# Side-chain replacements in a nanobody against a SnoaL-like domain protein

The target is a SnoaL-like domain protein from Thermaceae, possibly one domain of a longer chain.

Target sequence: MTRARYEAYIRRFNAQDLSVFEEFLWPEVRVLNGTLELLGREAMQAHYARIWRTFRETLEIERWVGDGEGVAVQMRAHFEALRDDPASPFGPVAAGERFEFEGLVLYRVQDGRFTEIRVAYNRFTHTDREGRKRELGIPH

Starting nanobody (VHH): QVQLVESGGGLVQPRGSLRLSCAASGFTSALYSISWYRQAPGKEREMVSTIYPFFGRTNYSDSVKGRFTISRDNAKNTVYLHMNSLKPEDTAVYYCNAATATDSPWGQGTQVTVSS

Predicted starting complex, target first:
């Protein structure tokens, strides 16, 4: 996995292009994100379709380390609720609320596709519509 | 197919305690939350408590705050509702409900009866 190919993945992710997962994920990809475990490309597509129904999500890569077998990144993710959603994946939200992830993501790579994605949190924060911030628990 | 199985209901005296369990299995999409709802005869189903496993956040209806506690056993994929200081008004069928990326399945329900 080259840095250029990884950055192409991030650009399509940030465009909320669900088809990116067909190109970049192994069919039986495993995703471990705190207590959230996804198995297979279809589960990934369903998860992000649900997230992006309510949130604009933007990933920023602060550091990148990679070789032919793996990628590790220092990542920041921004979520902005575009609408009210009483059943959102992050709990009830109103339009304008924000969430921020800061942490590390480790990818295993085979044939230019991700076979495993592991997310480790340094910080996860919520900002209400009045700008008040609170730190959420770190998922394990 | 997602399956939710409630257990632990029964007959209990007022001011007594009871623990309900919701065992979850068969998920093929992301699990966002597990909730307990209850429905007394002739009433609409109402939310009792919700747990969001990802952040460990919990919510409670006003009618149960301070008396009920929701918790999750990560190893067993089971959610518990610990009910204390039970009242006759708590008599209902208790259901667990999951919110996933694709659907919102329900369990079969377990009867809780608080005798007067």
């Amino acid at each position: 996995m080259t840095r250029a190919r990884y950055e192409a993945y991030i650009r399509r992710f940030n465009a909320q292009d669900l088809s990116v997962f067909e190109e970049f994920l192994w069919p039986e990809v495993r995703v471990l994100n705190g207590t959230l475990e996804l198995l297979g490309r279809e589960a990934m597509q369903a998860h992000y379709a649900r997230i992006w129904r309510t949130f604009r999500e933007t990933l920023e890569i602060e550091r990148w380390v990679g070789d032919g077998e793996g990628v590790a990144v220092q990542m920041r993710a921004h979520f902005e609720a575009l609408r009210d959603d009483p059943a959102s994946p992050f709990g009830p939200v109103a339009a304008g609320e924000r969430f921020e992830f800061e942490g590390l993501v480790l990818y295993r790579v085979q044939d230019g596709r991700f076979t495993e994605i592991r997310v480790a949190y340094n910080r996860f924060t919520h900002t209400d519509r009045e700008g008040r911030k609170r730190e959420l628990g770190i998922p394990h | 197919q997602v399956q939710l199985v409630e257990s632990g209901g029964g007959l209990v005296q007022p001011r007594g305690s009871l623990r309900l369990s919701c065992a979850a299995s068969g998920f093929t999409s992301a699990l966002y939350s597990i909730s307990w709802y209850r429905q007394a005869p002739g009433k609409e189903r109402e939310m009792v408590s919700t747990i969001y496993p990802f952040f460990g956040r919990t919510n409670y209806s006003d009618s149960v705050k301070g008396r009920f506690t929701i918790s999750r056993d990560n190893a067993k994929n089971t959610v518990y509702l610990h009910m204390n200081s039970l009242k006759p008004e708590d008599t209902a069928v208790y259901y667990c409900n999951a919110a996933t990326a694709t659907d919102s399945p329900w369990g079969q329900g377990t009867q809780v009866t608080v005798s007067s």

The site includes the target's strands and turn from N33 to L39, a helix carrying A43, A46, H47 and R50, and a loop from P86 to P92. Target Y121, F124 and P139 add a hydrophobic patch. Numbering is sequential along each chain and follows no antibody scheme.

All structures and binding changes here come from computation, not experiment. Each design is built on and compared with the parent sequence, meaning the best one so far.

## Design 1: N59F and A101G

Binder N59 in CDR2 has no stable contact, while A101 in CDR3 rests against target A46. Together, the replacements are predicted to weaken binding.

F59 reaches target P92, but G101 loses touch with the helix. Losing the methyl group and loosening the backbone may outweigh the new contact, though neither replacement is tested alone. Neither is kept.

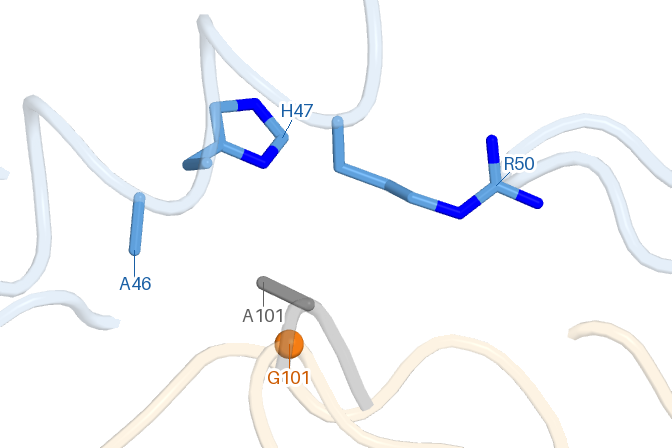
A101G beside target A46, H47 and R50, with the old side chain in gray, the new residue in orange and the target in blue. Here and below, any dashes link polar atoms that lie close in one sampled model; a bond that most other predictions lack is treated as absent in the text.

## Design 2: Y52N

In CDR2, Y52 lies against target G91. Asparagine here is predicted to diminish binding, so tyrosine stays.

N52 hydrogen-bonds to the backbone of target P89, and binder F55 picks up target P139. Glycine leaves the backbone exposed for a flat ring to cover, and a small amide probably cannot make up for that coverage.

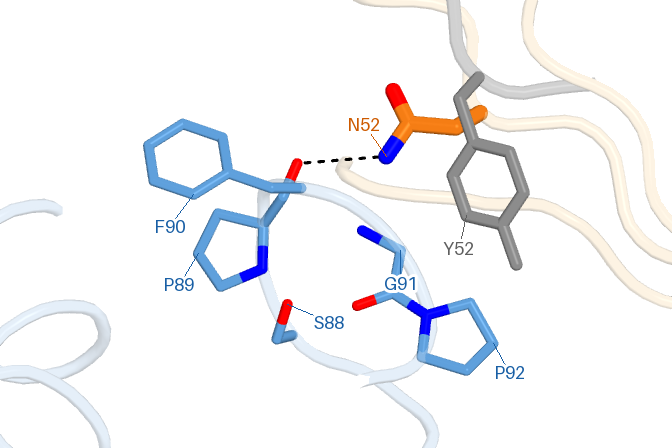
Y52N beside the target loop from S88 to P92.

## Design 3: L31P

L31 in CDR1 only grazes target L36. Proline is predicted to weaken binding sharply and is dropped.

P31 makes no lasting contact, but so small a loss hardly explains the result. Proline restricts the backbone and removes its amide hydrogen, which may distort CDR1.

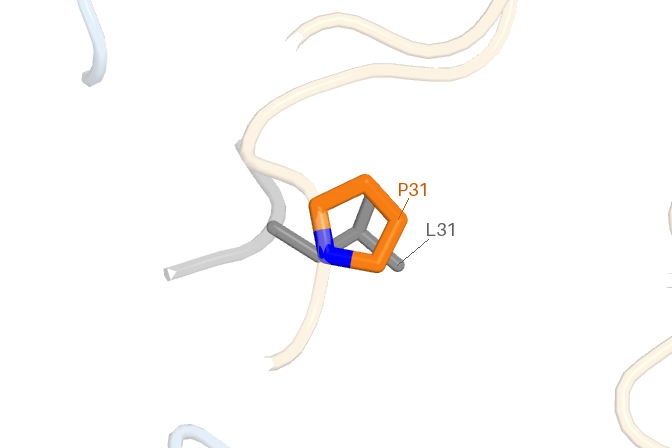
L31P, with no target residue near enough to be drawn.

## Design 4: Y32V, Y52I and R57L

Y32 in CDR1 hydrogen-bonds to target H47 and packs against H47, R50 and P89. In CDR2, Y52 covers target G91, and R57 hydrogen-bonds to the backbone of target F90 while sitting near the like-charged target R134. The combination is predicted to diminish binding greatly, and the parent sequence stands.

The variant cannot be placed reliably on the target. Aliphatic side chains give up both rings and the hydrogen bonds, a plausible cause that cannot be divided among the replacements.

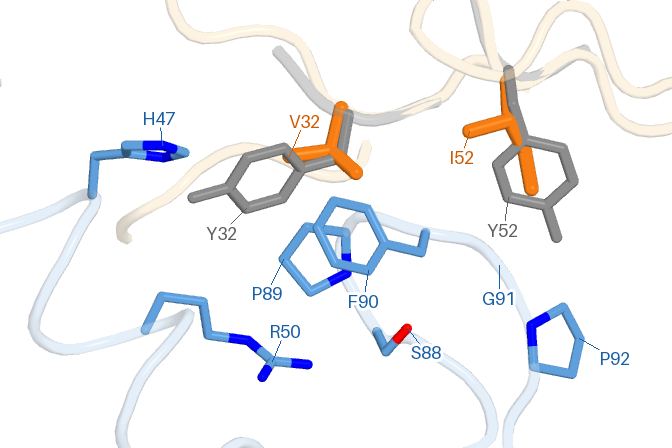
Y32V and Y52I overlaid on the parent pose, with target H47, R50 and S88 to P92.

## Design 5: Y32L

This time only Y32 changes, the binder residue that meets target H47, R50 and P89. The prediction is for much weaker binding, so leucine is not kept.

No dependable binding arrangement emerges. Hydrophobicity alone seems insufficient, since leucine has neither a flat ring nor a hydroxyl to offer the histidine.

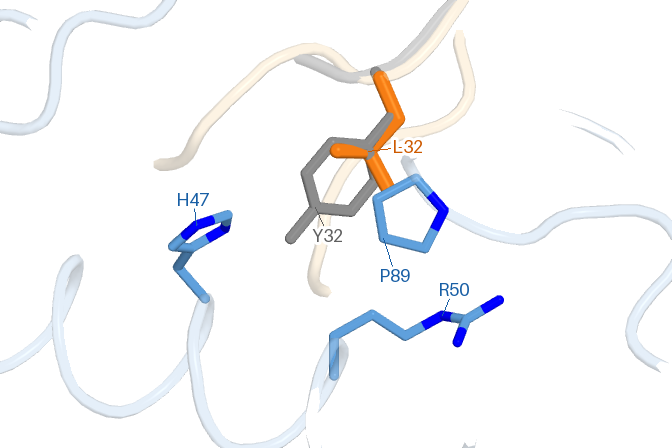
Y32L superimposed on the parent pose near target H47, R50 and P89.

## Design 6: Y32A

Alanine trims the same tyrosine, the hydrogen-bond partner of target H47, to a methyl group. It is predicted to weaken binding severely, and Y32 remains.

The binder's placement is again uncertain. Since a small side chain fares as poorly as leucine, the likely problem is the loss of tyrosine's bridge between the target's helix and loop.

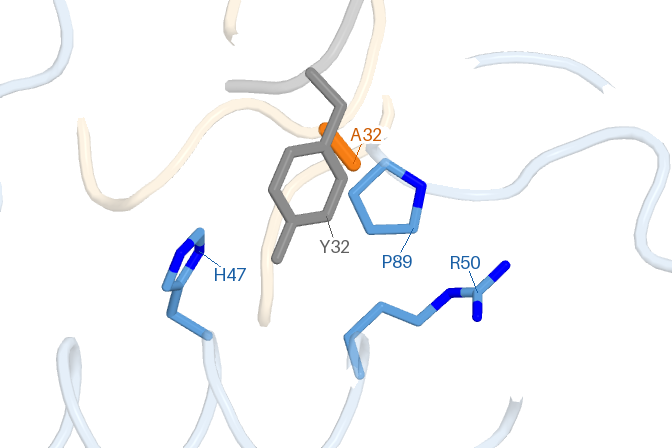
Y32A with target H47, R50 and P89.

## Design 7: L31P, P53F and F54I

Binder L31 brushes target L36, and P53 in CDR2 makes a backbone hydrogen bond with target T35. Its neighbor F54 nestles among target N33, L36, Y121 and P139. This set is predicted to diminish binding and is discarded.

The nanobody shifts, leaving P31 and F53 without stable partners and I54 against target F90. Leaving the T35 turn probably costs something. The contacts do not explain why the loss is milder than with L31P alone.

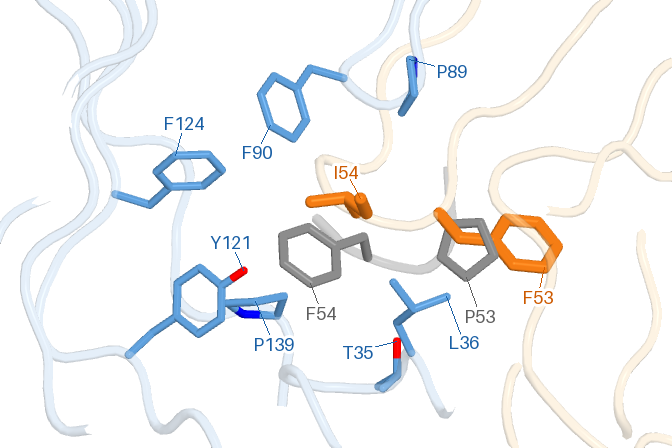
P53F and F54I amid target T35, L36, P89, F90, Y121, F124 and P139.

## Design 8: A30I

A30 in CDR1 touches target H47. Isoleucine is predicted to weaken binding, leaving the parent sequence unchanged.

I30 contacts target L36 and L38 as well as H47, so added contact does not guarantee improvement. Its bulky, beta-branched side chain may make CDR1 sit less comfortably against the strand.

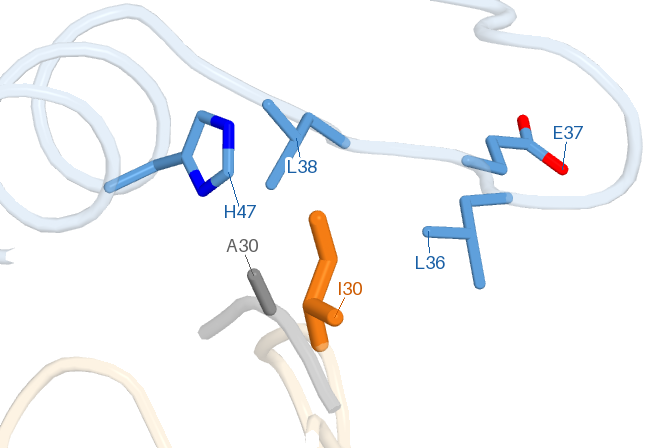
A30I next to target L36, E37, L38 and H47.

## Design 9: L31T

Threonine replaces the binder leucine that skims target L36. Predicted binding diminishes steeply, and leucine is retained.

The model gives no trustworthy pose to inspect. One possibility is that L31 supports the shape of CDR1, a job that a shorter, more polar side chain does poorly.

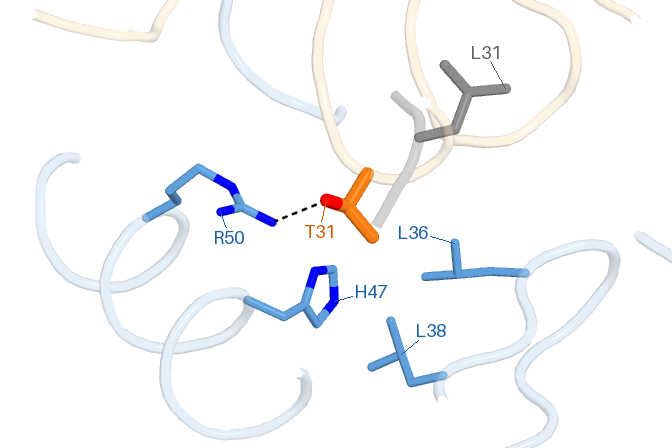
L31T with target L36, L38, H47 and R50.

## Design 10: L31I

The same leucine, in marginal contact with target L36, becomes its isomer. Binding is predicted to stay about the same, and the parent sequence keeps L31.

I31 has no persistent target contact. Because isoleucine is beta-branched like threonine, the comparison suggests that hydrophobic bulk matters here, perhaps for packing within the nanobody.

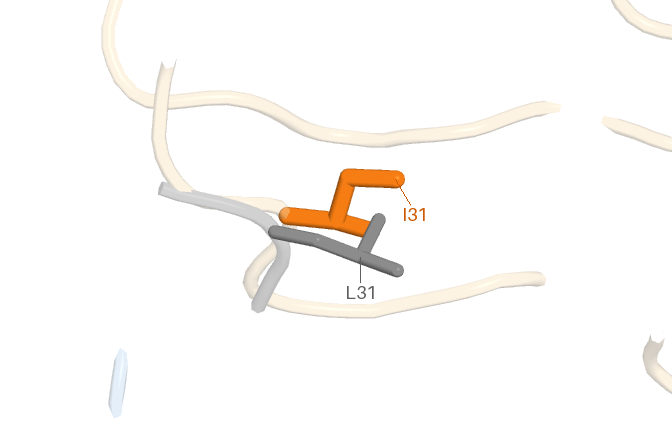
L31I, with no target residue within drawing range.

## Design 11: A30S and F54M

Binder A30 meets target H47, while F54 contacts target N33, L36, Y121 and P139. The pair is predicted to boost binding and enters the parent sequence.

S30 lightly touches target L36 and E37, and M54 keeps target N33, Y121 and P139. Binder F27 now rests on target E37 and L39, and binder S29 forms a backbone-to-backbone hydrogen bond with E37, although Y32 loses target R50. CDR1 appears to settle along the strand edge, while flexible methionine still suits the hydrophobic patch. Either replacement could be responsible.

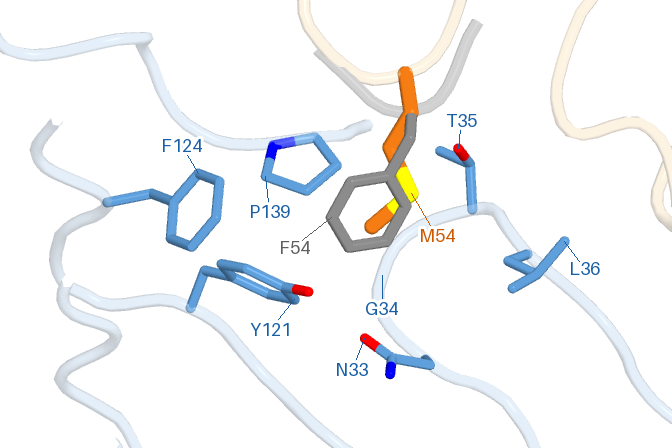
F54M among target N33 to L36, Y121, F124 and P139.

## Design 12: S30N

The newly installed S30 makes only glancing contact with target L36 and E37. Asparagine is predicted to strengthen binding and is carried forward.

N30 touches the same residues just as lightly. Binder M54 gains target L36, while A101 loses a contact with target H47. These changes offer no clear explanation, though asparagine may favor the local loop conformation.

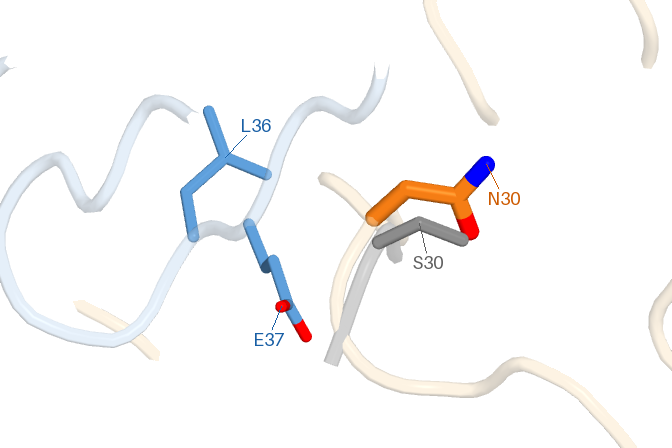
S30N beside target L36 and E37.

## Design 13: L31S and Y32E

In the parent sequence, L31 grazes target L36, and Y32 lies against target L36, H47 and P89, hydrogen-bonding to H47. Replacing both is predicted to weaken binding drastically, so neither change survives.

The pose moves. S31 only skims target L36, L38 and H47, and E32 scarcely reaches target R50 despite their opposite charges. Binder S33 and Y52 find backbone hydrogen bonds at target A87 and P86, respectively, but F27 and S29 lose their hold on the strand. The new polar contacts apparently cannot replace CDR1's earlier fit.

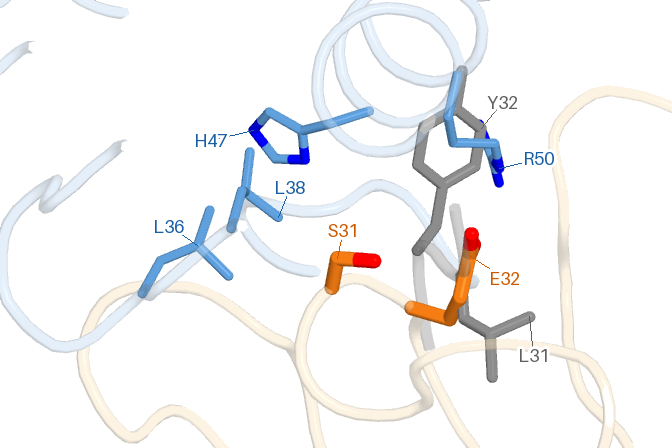
L31S and Y32E near target L36, L38, H47 and R50, with the old binder laid onto the new pose.

## Design 14: T28V, Y52W and A99P

T28 in CDR1 and A99 in CDR3 have no regular target partners, while Y52 covers target G91 and P92. These replacements are predicted to boost binding, and all join the parent sequence.

W52 spans target A87, G91 and P92 and hydrogen-bonds to the S88 backbone. Binder R57 adds contact with G91 and a hydrogen bond to the P92 backbone, and A101 regains target H47. The indole, a broad ring with its own hydrogen-bond donor, is a plausible contributor. V28 and P99 still make no steady contact but could help shape their loops, so the credit remains unassigned.

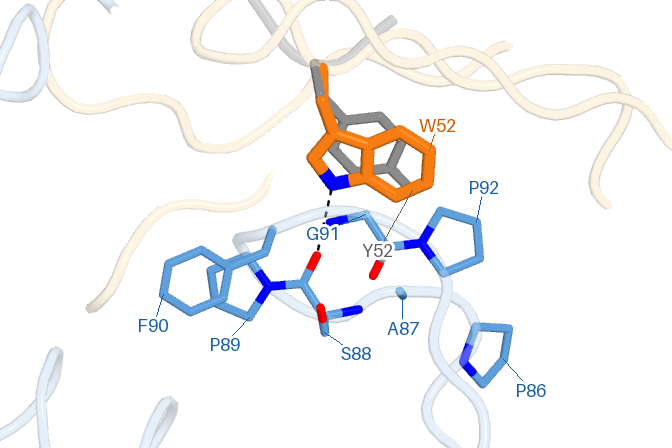
Y52W against the target loop from P86 to P92.

## Design 15: F27I and F55I

Binder F27 lies on target E37 and L39, and F55 sits among target F90, Y121, F124 and P139. Isoleucine at both positions is predicted to diminish binding greatly, and both rings stay.

I27 loses the strand, while I55 contacts target F90, F124 and L136. Binder S29 loses a hydrogen bond to target E37, and W52 loses target A87 and S88. New packing by binder Y32, P53 and M54 apparently cannot offset this loosening in both loops.

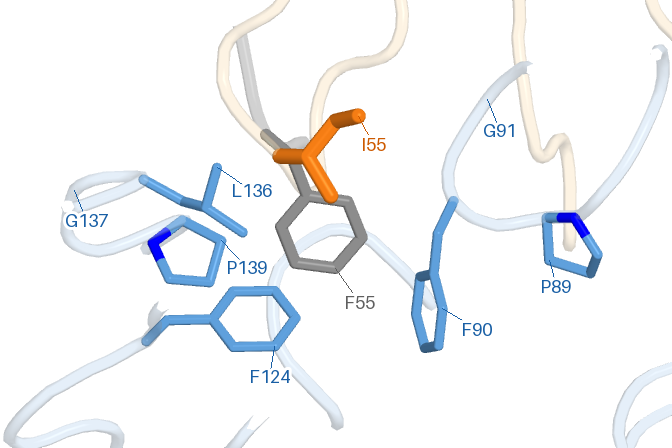
F55I with target P89 to G91, F124, L136, G137 and P139.

## Design 16: F55I

Here F55 alone is replaced, where it meets target F90, Y121, F124 and P139. This is predicted to weaken binding and is not adopted.

I55 holds target F90 and F124 but loses Y121 and P139, and binder M54 also loses Y121. Isoleucine probably lacks the reach to fill this aromatic patch. The larger loss in the previous design suggests that F27 makes its own contribution.

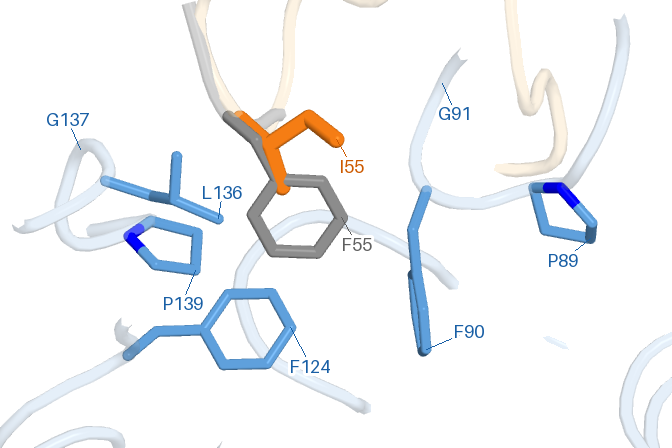
F55I as a single replacement, near target P89 to G91, F124, L136, G137 and P139.

## Design 17: S29V and Y32K

Binder S29 hydrogen-bonds to target E37, including a backbone pairing, and Y32 engages target L36, H47 and P89. Predicted binding weakens severely, so the parent sequence is unchanged.

No convincing pose is found. Valine removes a hydroxyl, and lysine trades the ring for a positive charge near target R50. Earlier results suggest that losing Y32 could suffice, leaving the effect of S29V unknown.

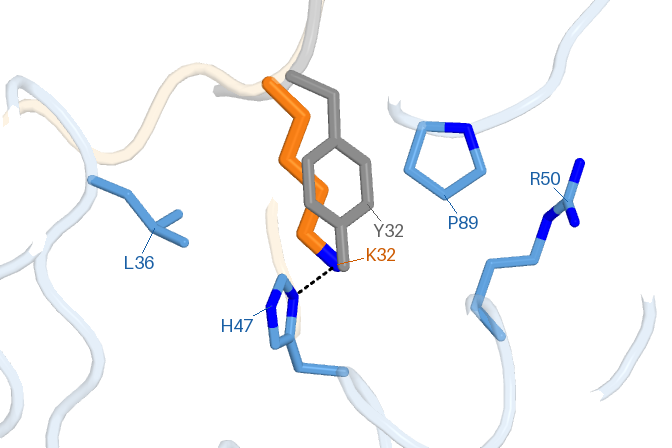
Y32K with target L36, H47, R50 and P89.

## The final sequence and what the target favors

The best overall is design 14, which carries T28V, A30N, Y52W, F54M and A99P relative to the start. It is predicted to bind far more strongly than the starting nanobody, with a confidently modelled interface.

Final sequence: QVQLVESGGGLVQPRGSLRLSCAASGFVSNLYSISWYRQAPGKEREMVSTIWPMFGRTNYSDSVKGRFTISRDNAKNTVYLHMNSLKPEDTAVYYCNAPTATDSPWGQGTQVTVSS

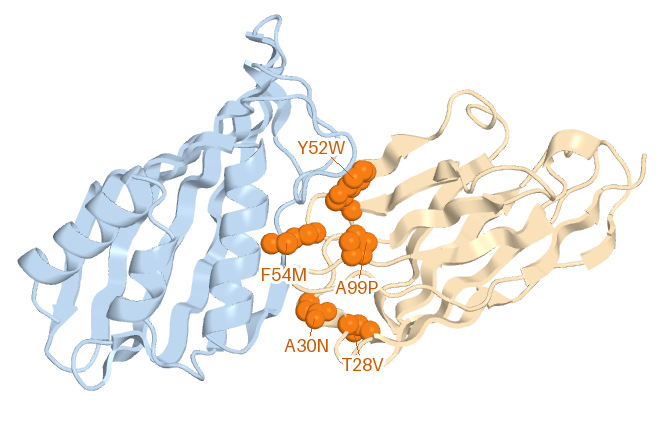
The final complex, with the target in pale blue, the binder in pale orange and side chains that differ from the start as orange spheres.

In CDR1, the predictions favor tyrosine at 32, bridging target H47 and P89, with F27 and S29 lying along the target strand at E37. Position 31 prefers leucine or isoleucine despite having little target contact, and position 30 does best with asparagine among the residues tried.

In CDR2, they favor a broad aromatic at 52 over target G91, phenylalanine at 55 in the aromatic patch, and a hydrophobic residue such as methionine at 54. Binder R57 bonds to the target loop's backbone and N59 touches target P92, while A101 and T102 in CDR3 rest on the helix, though none of these is tested alone.

The predictions argue against replacing Y32, putting proline or a small polar residue at 31, placing isoleucine at 30, or trading the rings at 52, 55 and probably 27 for smaller side chains.